# Side-chain swaps in a minibinder for an ABM domain-containing protein

The target is an ABM domain-containing protein from Chloroflexota.

Target sequence: MPIYKTARFQVREDAIEIAKVAIETFVATVKAKEPKTLYYTSWQERDGPSRFLHHFAFEDEVAEQFHRETEWVQEFVSILYPTLVSDGVEFIDYIAVATTQR

Starting binder: SEKEEIKEELKGKSPAEKRRVVLKYFFEKIFADRKYVEKKLAEKGFTLKDVFNPDKLTADELYDLYMKAFIN

Co-folded model of the target and the binder:
């Protein structure tokens, strides 16, 4: 059963550009190396550019565990977390209801 | 060949855009092996903190550092 998650966070204003480059590189790495990560999408809020939403999904729990254990995820966390304002990252799990995606 | 590919990607870009491109290549190496990147930078007298600080290195200096550390 697929696992759907979001991660919501806010970076310091002086860290927006470095966070965006790190995110772009990270997402490209996930695309190249995680065939069982169904998708990984990063959105930056248009009117609050320090705030981000990542929406991603795994094929199953095994795929999710693989993702968590990779060195590129651990390195991304080590780069991103020092850029965050004090609240950290909010993770929420979802159950799919409907989508227009094929 | 990597040197030529990066040079082509930098053509026609502003200093800010060039810095972003070079940082992308740094992150690719960091995600593969952070300790190796830190070692190569230290051999040249730099840290990851220096790489991330636009007040320490211009885009051209960052490019030169990447080439010296990883391409030669």
């Amino acid at each position: 059963m697929p696992i759907y998650k979001t991660a919501r966070f806010q970076v310091r204003e002086d860290a927006i550009e470095i966070a965006k480059v790190a995110i772009e590189t990270f997402v490209a790495t996930v695309k190249a190396k995680e065939p069982k990560t169904l998708y990984y999408t990063s959105w930056q809020e248009r009117d609050g550019p320090s705030r981000f939403l990542h929406h991603f999904a795994f094929e199953d729990e095994v795929a999710e565990q693989f993702h968590r254990e990779t060195e590129w995820v651990q390195e991304f966390v080590s780069i991103l977390y020092p850029t965050l304002v004090s609240d950290g990252v909010e993770f929420i799990d979802y159950i799919a209801v409907a989508t227009t995606q094929r | 060949s990597e040197k030529e590919e990066i040079k082509e990607e930098l053509k026609g870009k502003s200093p800010a855009e060039k810095r972003r491109v070079v940082l992308k290549y740094f992150f690719e190496k960091i995600f593969a092996d952070r300790k190796y990147v830190e070692k190569k930078l230290a051999e040249k007298g730099f840290t990851l903190k220096d790489v991330f600080n636009p007040d320490k290195l211009t885009a051209d200096e960052l490019y030169d550092l990447y080439m010296k550390a990883f391409i030669n």

All structures and binding outcomes here are computed predictions, with no experimental measurement behind them.

## 1. Positions 19, 30, 43 and 52

This candidate has lysine in place of Arg19 and Glu43, and leucine in place of Ile30 and Phe52. Binder Ile30 grazes target Glu75 and Ile79, Phe52 rests against target Ile18, and the other two make no steady contact.

Predicted affinity increases greatly, and the candidate becomes the incumbent, the design to beat. Leu30 sits firmly against Glu75 and Ile79, while Leu52 keeps the Ile18 contact. Closer packing at position 30 may contribute, but no swap is isolated.

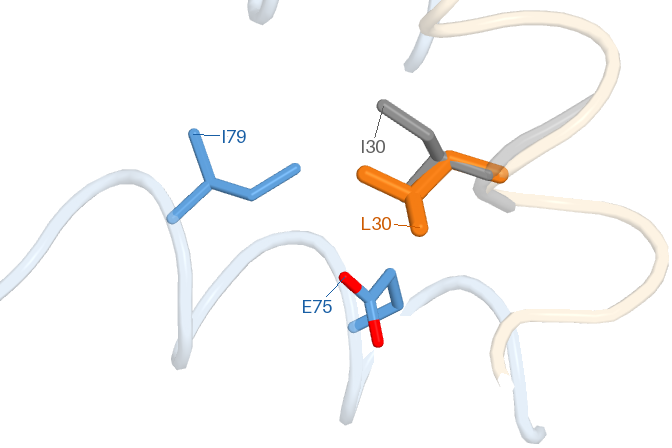
Leucine in place of Ile30 near Glu75 and Ile79, with the old side chain gray, the new one orange and target residues blue. Throughout, dashed lines are the polar contacts of just the one model drawn; a bond that most other predictions lack is treated as absent in the text.

## 2. Position 27

Isoleucine goes in place of Phe27, which lies in binder helix 2 against target Val21, Ala22, Thr25 and Ile79.

The swap is expected to enhance affinity and is kept. Ile27 gives up Ile79, and binder Arg34 loses a hydrogen bond to target Ser78. However, binder Lys24, Phe31 and Pro54 now reach target Val21, Trp72 and Asp14, respectively. The compact, branched side chain may let its neighbors settle closer.

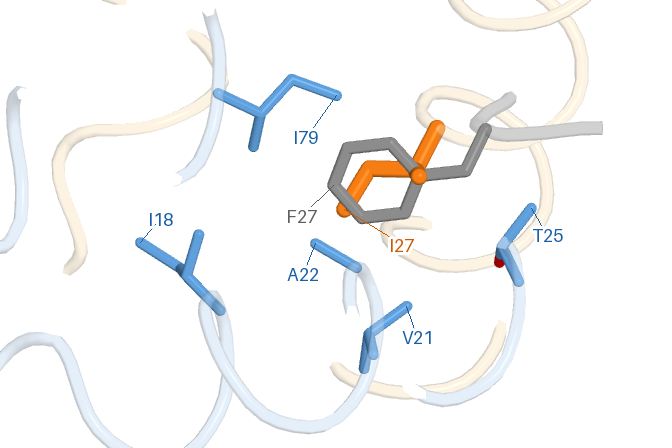
Isoleucine in place of Phe27, with target Ile18, Val21, Ala22, Thr25 and Ile79.

## 3. Position 27

Next comes leucine in place of Ile27, whose target partners are Val21, Ala22 and Thr25.

The predicted effect is strongly negative, so isoleucine stays. Leu27 touches the same residues and binder Leu23 gains Val21, but the contacts just acquired by Lys24, Phe31 and Pro54 disappear. Since the two side chains are isomers, branching probably matters here beyond size or hydrophobicity.

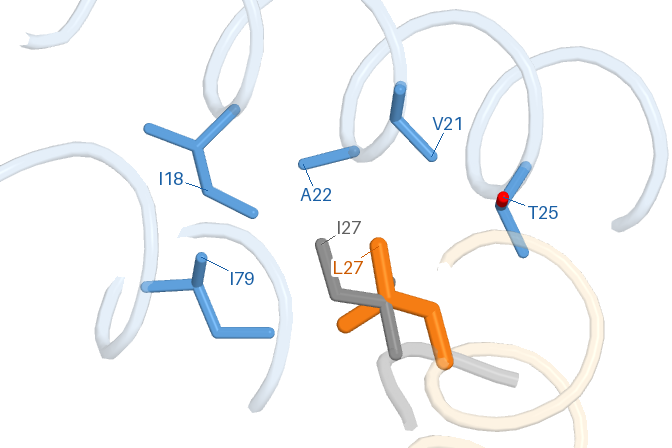
Leucine in place of Ile27, with target Ile18, Val21, Ala22, Thr25 and Ile79.

## 4. Position 28

The candidate carries asparagine in place of Glu28, a helix 2 residue that only brushes target Thr25.

Predicted affinity is essentially unchanged, and the incumbent stands. Asn28 hydrogen-bonds to Thr25, but such a bond may do little more than replace one to water.

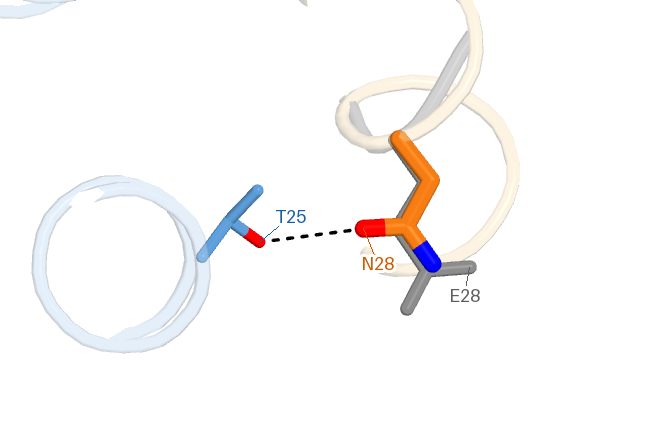
Asparagine in place of Glu28, beside target Thr25.

## 5. Position 55

Serine is put in place of Asp55, a binder loop residue close to the similarly charged target Asp14.

This is expected to help, and it carries forward. Ser55 makes no steady target contact, so the benefit likely comes from removing repulsion.

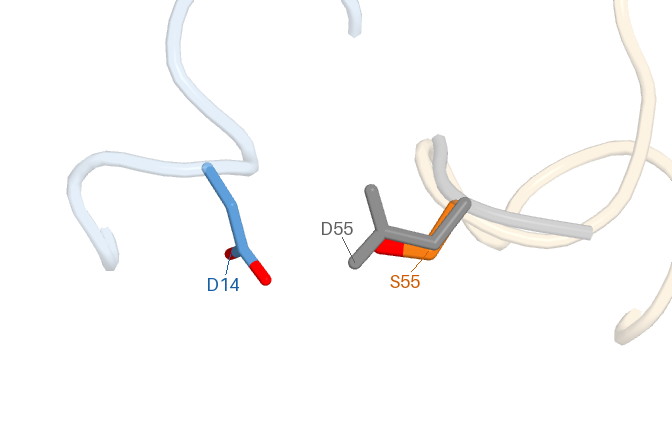
Serine in place of Asp55, near target Asp14.

## 6. Position 18

Arginine appears in place of Lys18, in binder helix 2, with no lasting target contact.

The predicted effect is neutral, and the swap is dropped. Arg18 keeps the charge and likewise finds no partner.

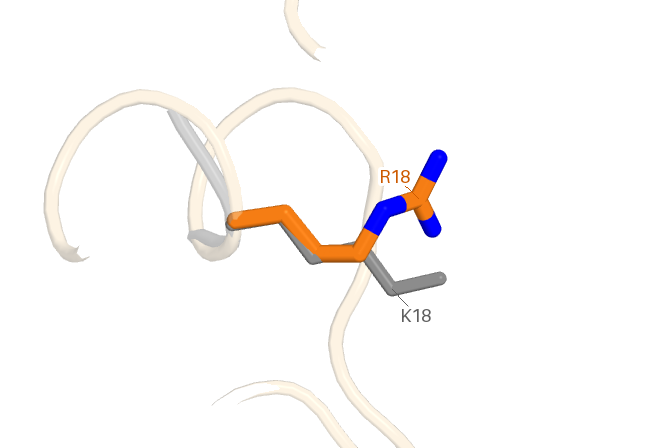
Arginine in place of Lys18, with no target residue near enough to draw.

## 7. Positions 20, 27, 30 and 31

The swaps are lysine in place of Arg20 and Phe31, leucine in place of Ile27, and isoleucine in place of Leu30. Binder Arg20 forms salt bridges with target Glu17 and Glu24, touches Val21 and lies near the target's positive Lys20. Ile27 covers Val21, Ala22 and Thr25, and Leu30 meets Ile79. Phe31 nestles among target Thr25, Phe26, Trp72, Glu75, Phe76 and Ile79.

Predicted affinity decreases sharply, leaving the incumbent in place. No reliable binding arrangement emerges. Leu27 is already unfavorable alone, and burying a charge in the largely hydrophobic pocket around position 31 plausibly adds to the cost.

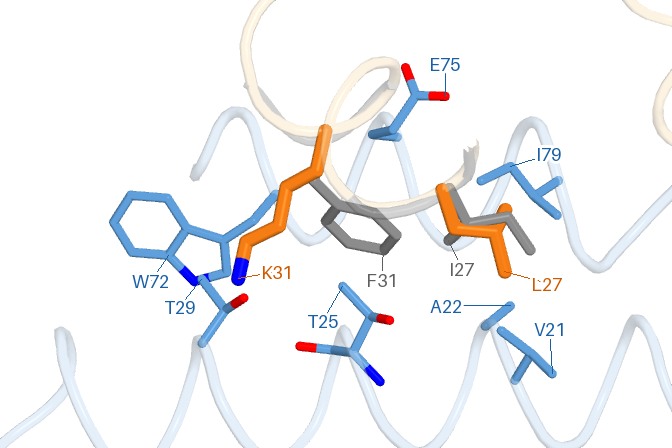
Lysine in place of Phe31 and leucine in place of Ile27, laid onto the earlier pose near target Val21, Thr25, Trp72 and Ile79.

## 8. Position 52

Here alanine stands in place of Leu52, in binder helix 4, which now only skims target Ile18.

The swap is expected to reduce affinity and is discarded. Ala52 has no steady contact. Binder Leu23 gains target Glu17 and Val21, and Ser55 gains Ile18, but Lys24 loses Val21 and Pro54 loses Asp14. A larger side chain at 52 may help hold these neighbors in position.

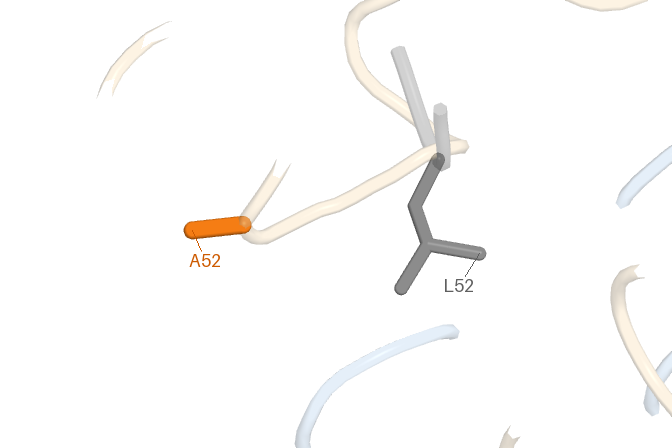
Alanine in place of Leu52, with the old binder laid onto the new pose and no target residue within drawing range.

## 9. Positions 20, 30, 31 and 34

This candidate combines glutamine in place of Arg20, glutamate in place of Leu30, leucine in place of Phe31 and asparagine in place of Arg34. Arg20 pairs with target Glu17 and Glu24, and Arg34, in helix 3, with Glu75. Leu30 touches Ile79, and Phe31 fills its pocket.

The set is expected to hurt badly and is rejected. The binder's placement becomes uncertain. Lost salt bridges, a smaller pocket residue and a new acid near target Glu75 could each contribute.

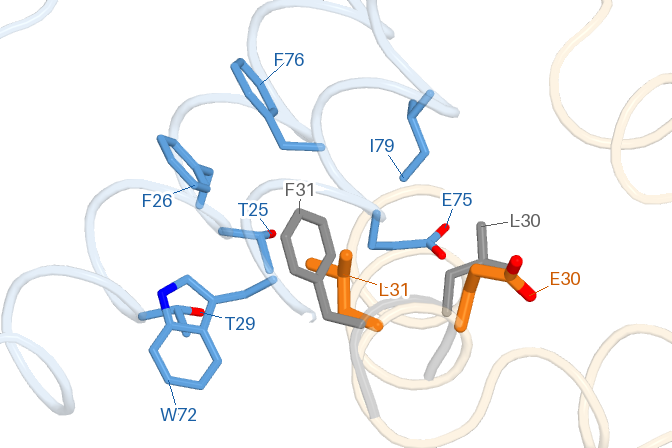
Leucine in place of Phe31 and glutamate in place of Leu30, laid onto the earlier pose near target Phe26, Trp72, Glu75 and Ile79.

## 10. Positions 20 and 23

Lysine goes in place of both Arg20, the partner of target Glu17 and Glu24, and Leu23, which leans on target Ile18.

The predicted effect is strongly negative, and neither swap is retained. No dependable pose is found. Lysine may reproduce arginine's salt bridges poorly, or its charge may be unwelcome beside Ile18.

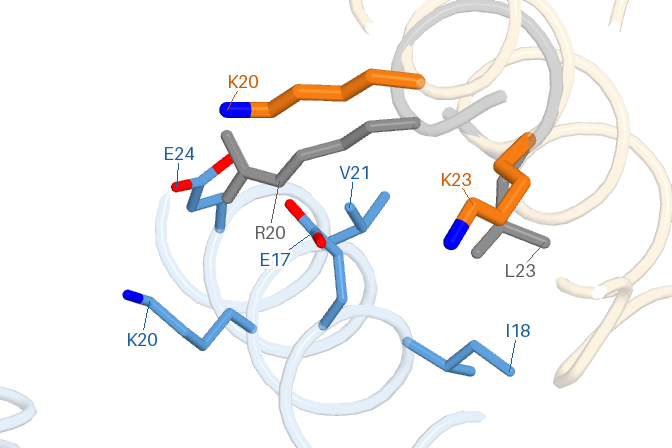
Lysine in place of Arg20 and Leu23, with target Glu17, Ile18, Lys20, Val21 and Glu24.

## 11. Position 24

The swap is glutamate in place of binder Lys24, which lies along target Val21.

Predicted affinity decreases steeply, so lysine remains. The glutamate still touches Val21 but sits close to the target's own Glu24, making charge repulsion the likely cause.

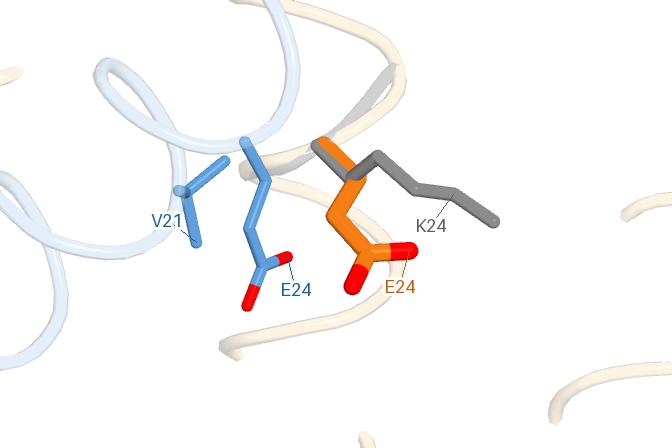
Glutamate in place of binder Lys24, with target Val21 and Glu24.

## 12. Positions 27 and 31

The candidate has threonine in place of Ile27, over target Val21, Ala22 and Thr25, and methionine in place of Phe31, in the pocket lined by target Phe26, Trp72 and Phe76.

The pair is expected to reduce affinity greatly and is set aside. The complex cannot be modeled with confidence. Threonine keeps the branching but adds polarity, while methionine lacks a rigid ring; either could loosen the packing.

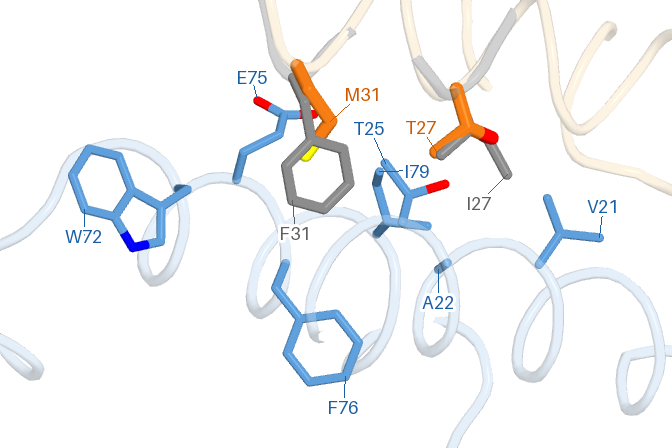
Methionine in place of Phe31 and threonine in place of Ile27, laid onto the earlier pose near target Val21, Thr25, Trp72 and Phe76.

## 13. Positions 30 and 34

Histidine comes in place of Leu30, which contacts target Ile79, and phenylalanine in place of Arg34, which forms a salt bridge with target Glu75.

These swaps are expected to hurt considerably, and the incumbent holds. His30 leaves Ile79 and hydrogen-bonds to Glu75, Phe34 lies against target Glu71 and Glu75, and binder Phe31 loses Glu75. The new contacts apparently cannot replace a charge pair and hydrophobic packing.

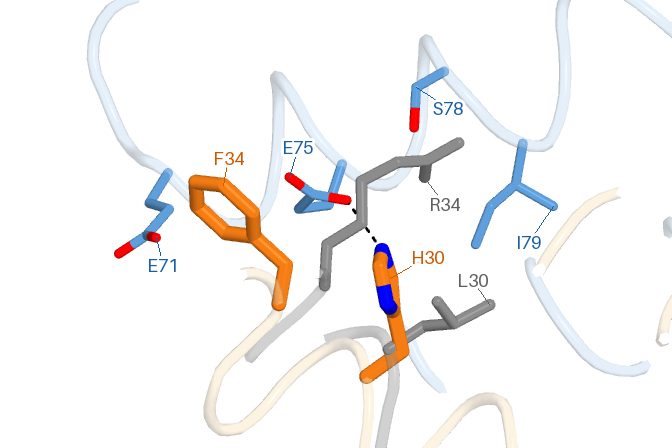
Phenylalanine in place of Arg34 and histidine in place of Leu30, with target Glu71, Glu75, Ser78 and Ile79.

## 14. Positions 29 and 48

The swaps are arginine in place of Lys29, in helix 2, and isoleucine in place of Leu48, in helix 4. Neither old residue steadily touches the target.

Predicted affinity increases, making this the incumbent. The new residues also make no steady contact, but binder Ile27 and Leu52 now reach target Ile79. This suggests an indirect shift in packing, from either swap or both.

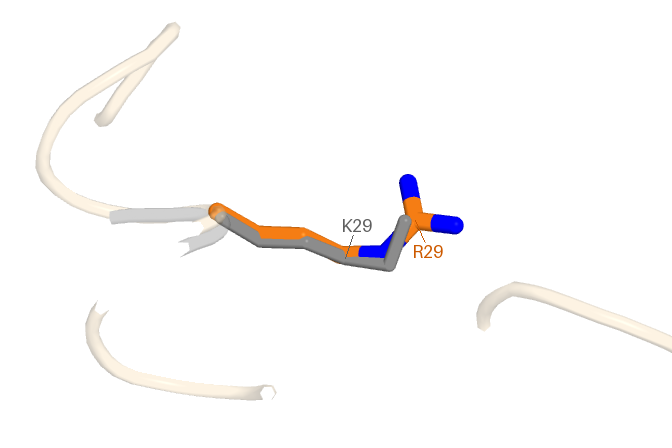
Arginine in place of Lys29, with no target residue close enough to show.

## 15. Positions 20 and 24

Histidine is tried in place of Arg20, now paired with target Glu17, along with isoleucine in place of Lys24. Both old residues touch target Val21.

The predicted effect is strongly negative, and the candidate is dropped. His20 keeps Val21 and hydrogen-bonds to target Glu24, which Ile24 also touches, but the salt bridge is gone. Despite some gains elsewhere, binder Leu30 and Phe31 lose Ile79, and Pro54 loses Asp14. Removing positive charge beside the target's glutamates may unsettle the wider interface.

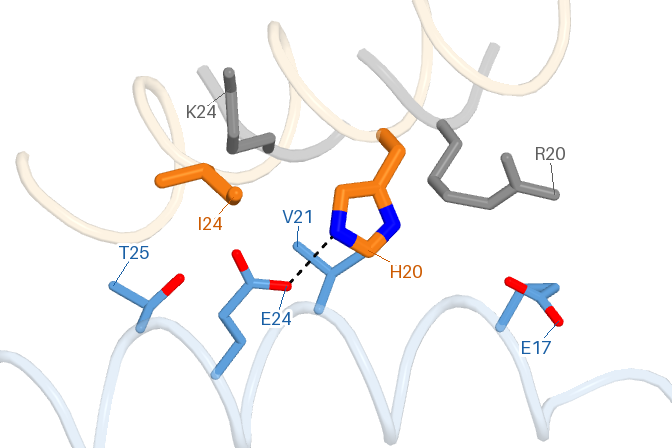
Histidine in place of Arg20 and isoleucine in place of Lys24, with target Glu17, Val21, Glu24 and Thr25.

## 16. Position 33

Asparagine goes in place of Asp33, a binder loop residue without a steady target partner.

Predicted affinity holds about level, and the incumbent stays. Asn33 also lacks a partner, so this charge seems to matter little.

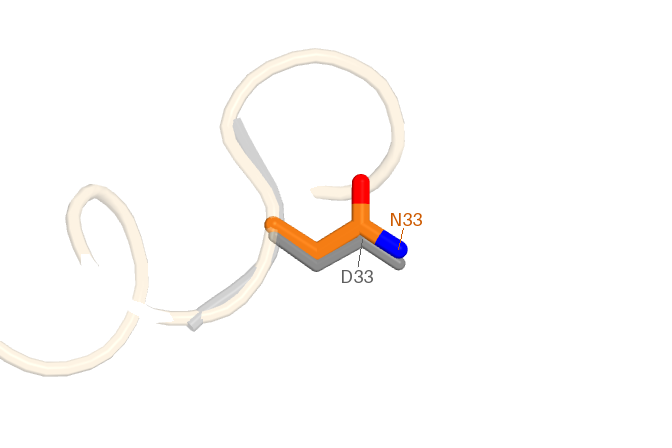
Asparagine in place of Asp33, with no target residue near enough to appear.

## 17. Positions 20, 27, 30 and 31

This candidate has valine in place of Arg20, threonine in place of Ile27, methionine in place of Leu30 and tyrosine in place of Phe31. Arg20 pairs with target Glu17, Ile27 spans Val21, Ala22, Thr25 and Ile79, Leu30 meets Ile79, and Phe31 occupies its pocket.

The combination is expected to reduce affinity severely and is not kept. It yields no trustworthy pose. Valine cannot form the salt bridge, and the new hydroxyls may be costly to bury, though the effects cannot be separated.

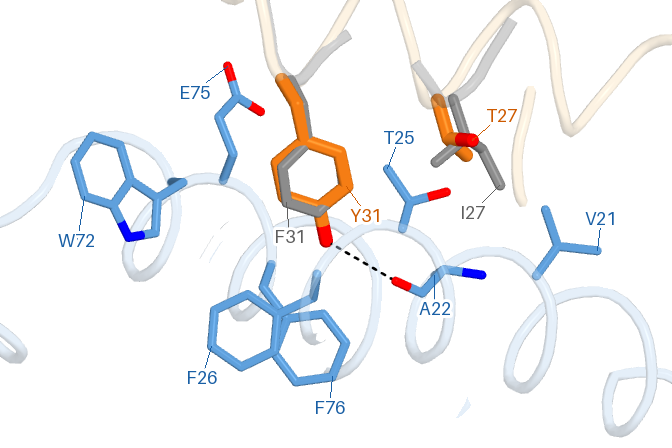
Tyrosine in place of Phe31 and threonine in place of Ile27, near target Val21, Thr25, Phe26, Trp72 and Phe76.

## The resulting design

The best design overall is candidate 14, which accumulates Lys19, Ile27, Arg29, Leu30, Lys43, Ile48, Leu52 and Ser55. Its interface is confidently modeled, and its predicted affinity is far above that of the starting binder.

Final sequence: SEKEEIKEELKGKSPAEKKRVVLKYFIERLFADRKYVEKKLAKKGFTIKDVLNPSKLTADELYDLYMKAFIN

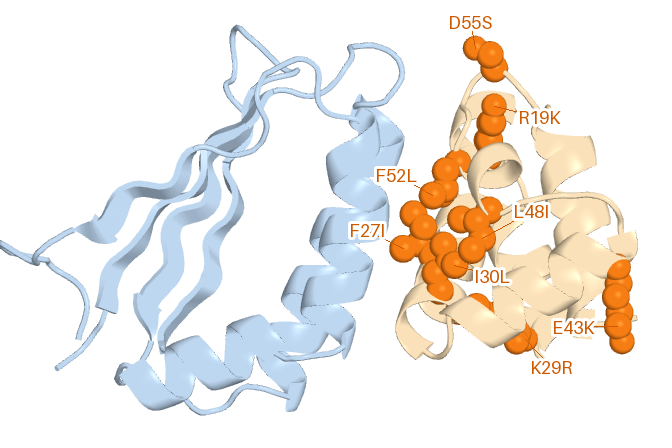
The whole final complex, with the target pale blue, the binder pale orange and side chains that differ from the start as orange spheres.

## What the predictions favor

The predictions favor a hydrophobic center on binder helix 2. Phe31 fills the pocket around target Phe26, Trp72 and Phe76, and Ile27 covers Val21, Ala22, Thr25 and Ile79, faring better than phenylalanine or leucine. Leu23 meets target Ile18, Leu30 and Leu52 meet Ile79, and Pro54 rests on Asp14 and Ile18.

Around this center, they favor charges that complement the target's acids: Arg20 against target Glu17, Lys24 near target Glu24, Arg34 against target Glu75, and a neutral residue at 55 near target Asp14.

The clearest things to avoid are an acid at binder position 24 or 55, leucine at 27 and alanine at 52. Polar swaps in the center and replacements of Arg20, Phe31 or Arg34 also fare poorly, but they appear only in combinations, so their individual costs remain uncertain.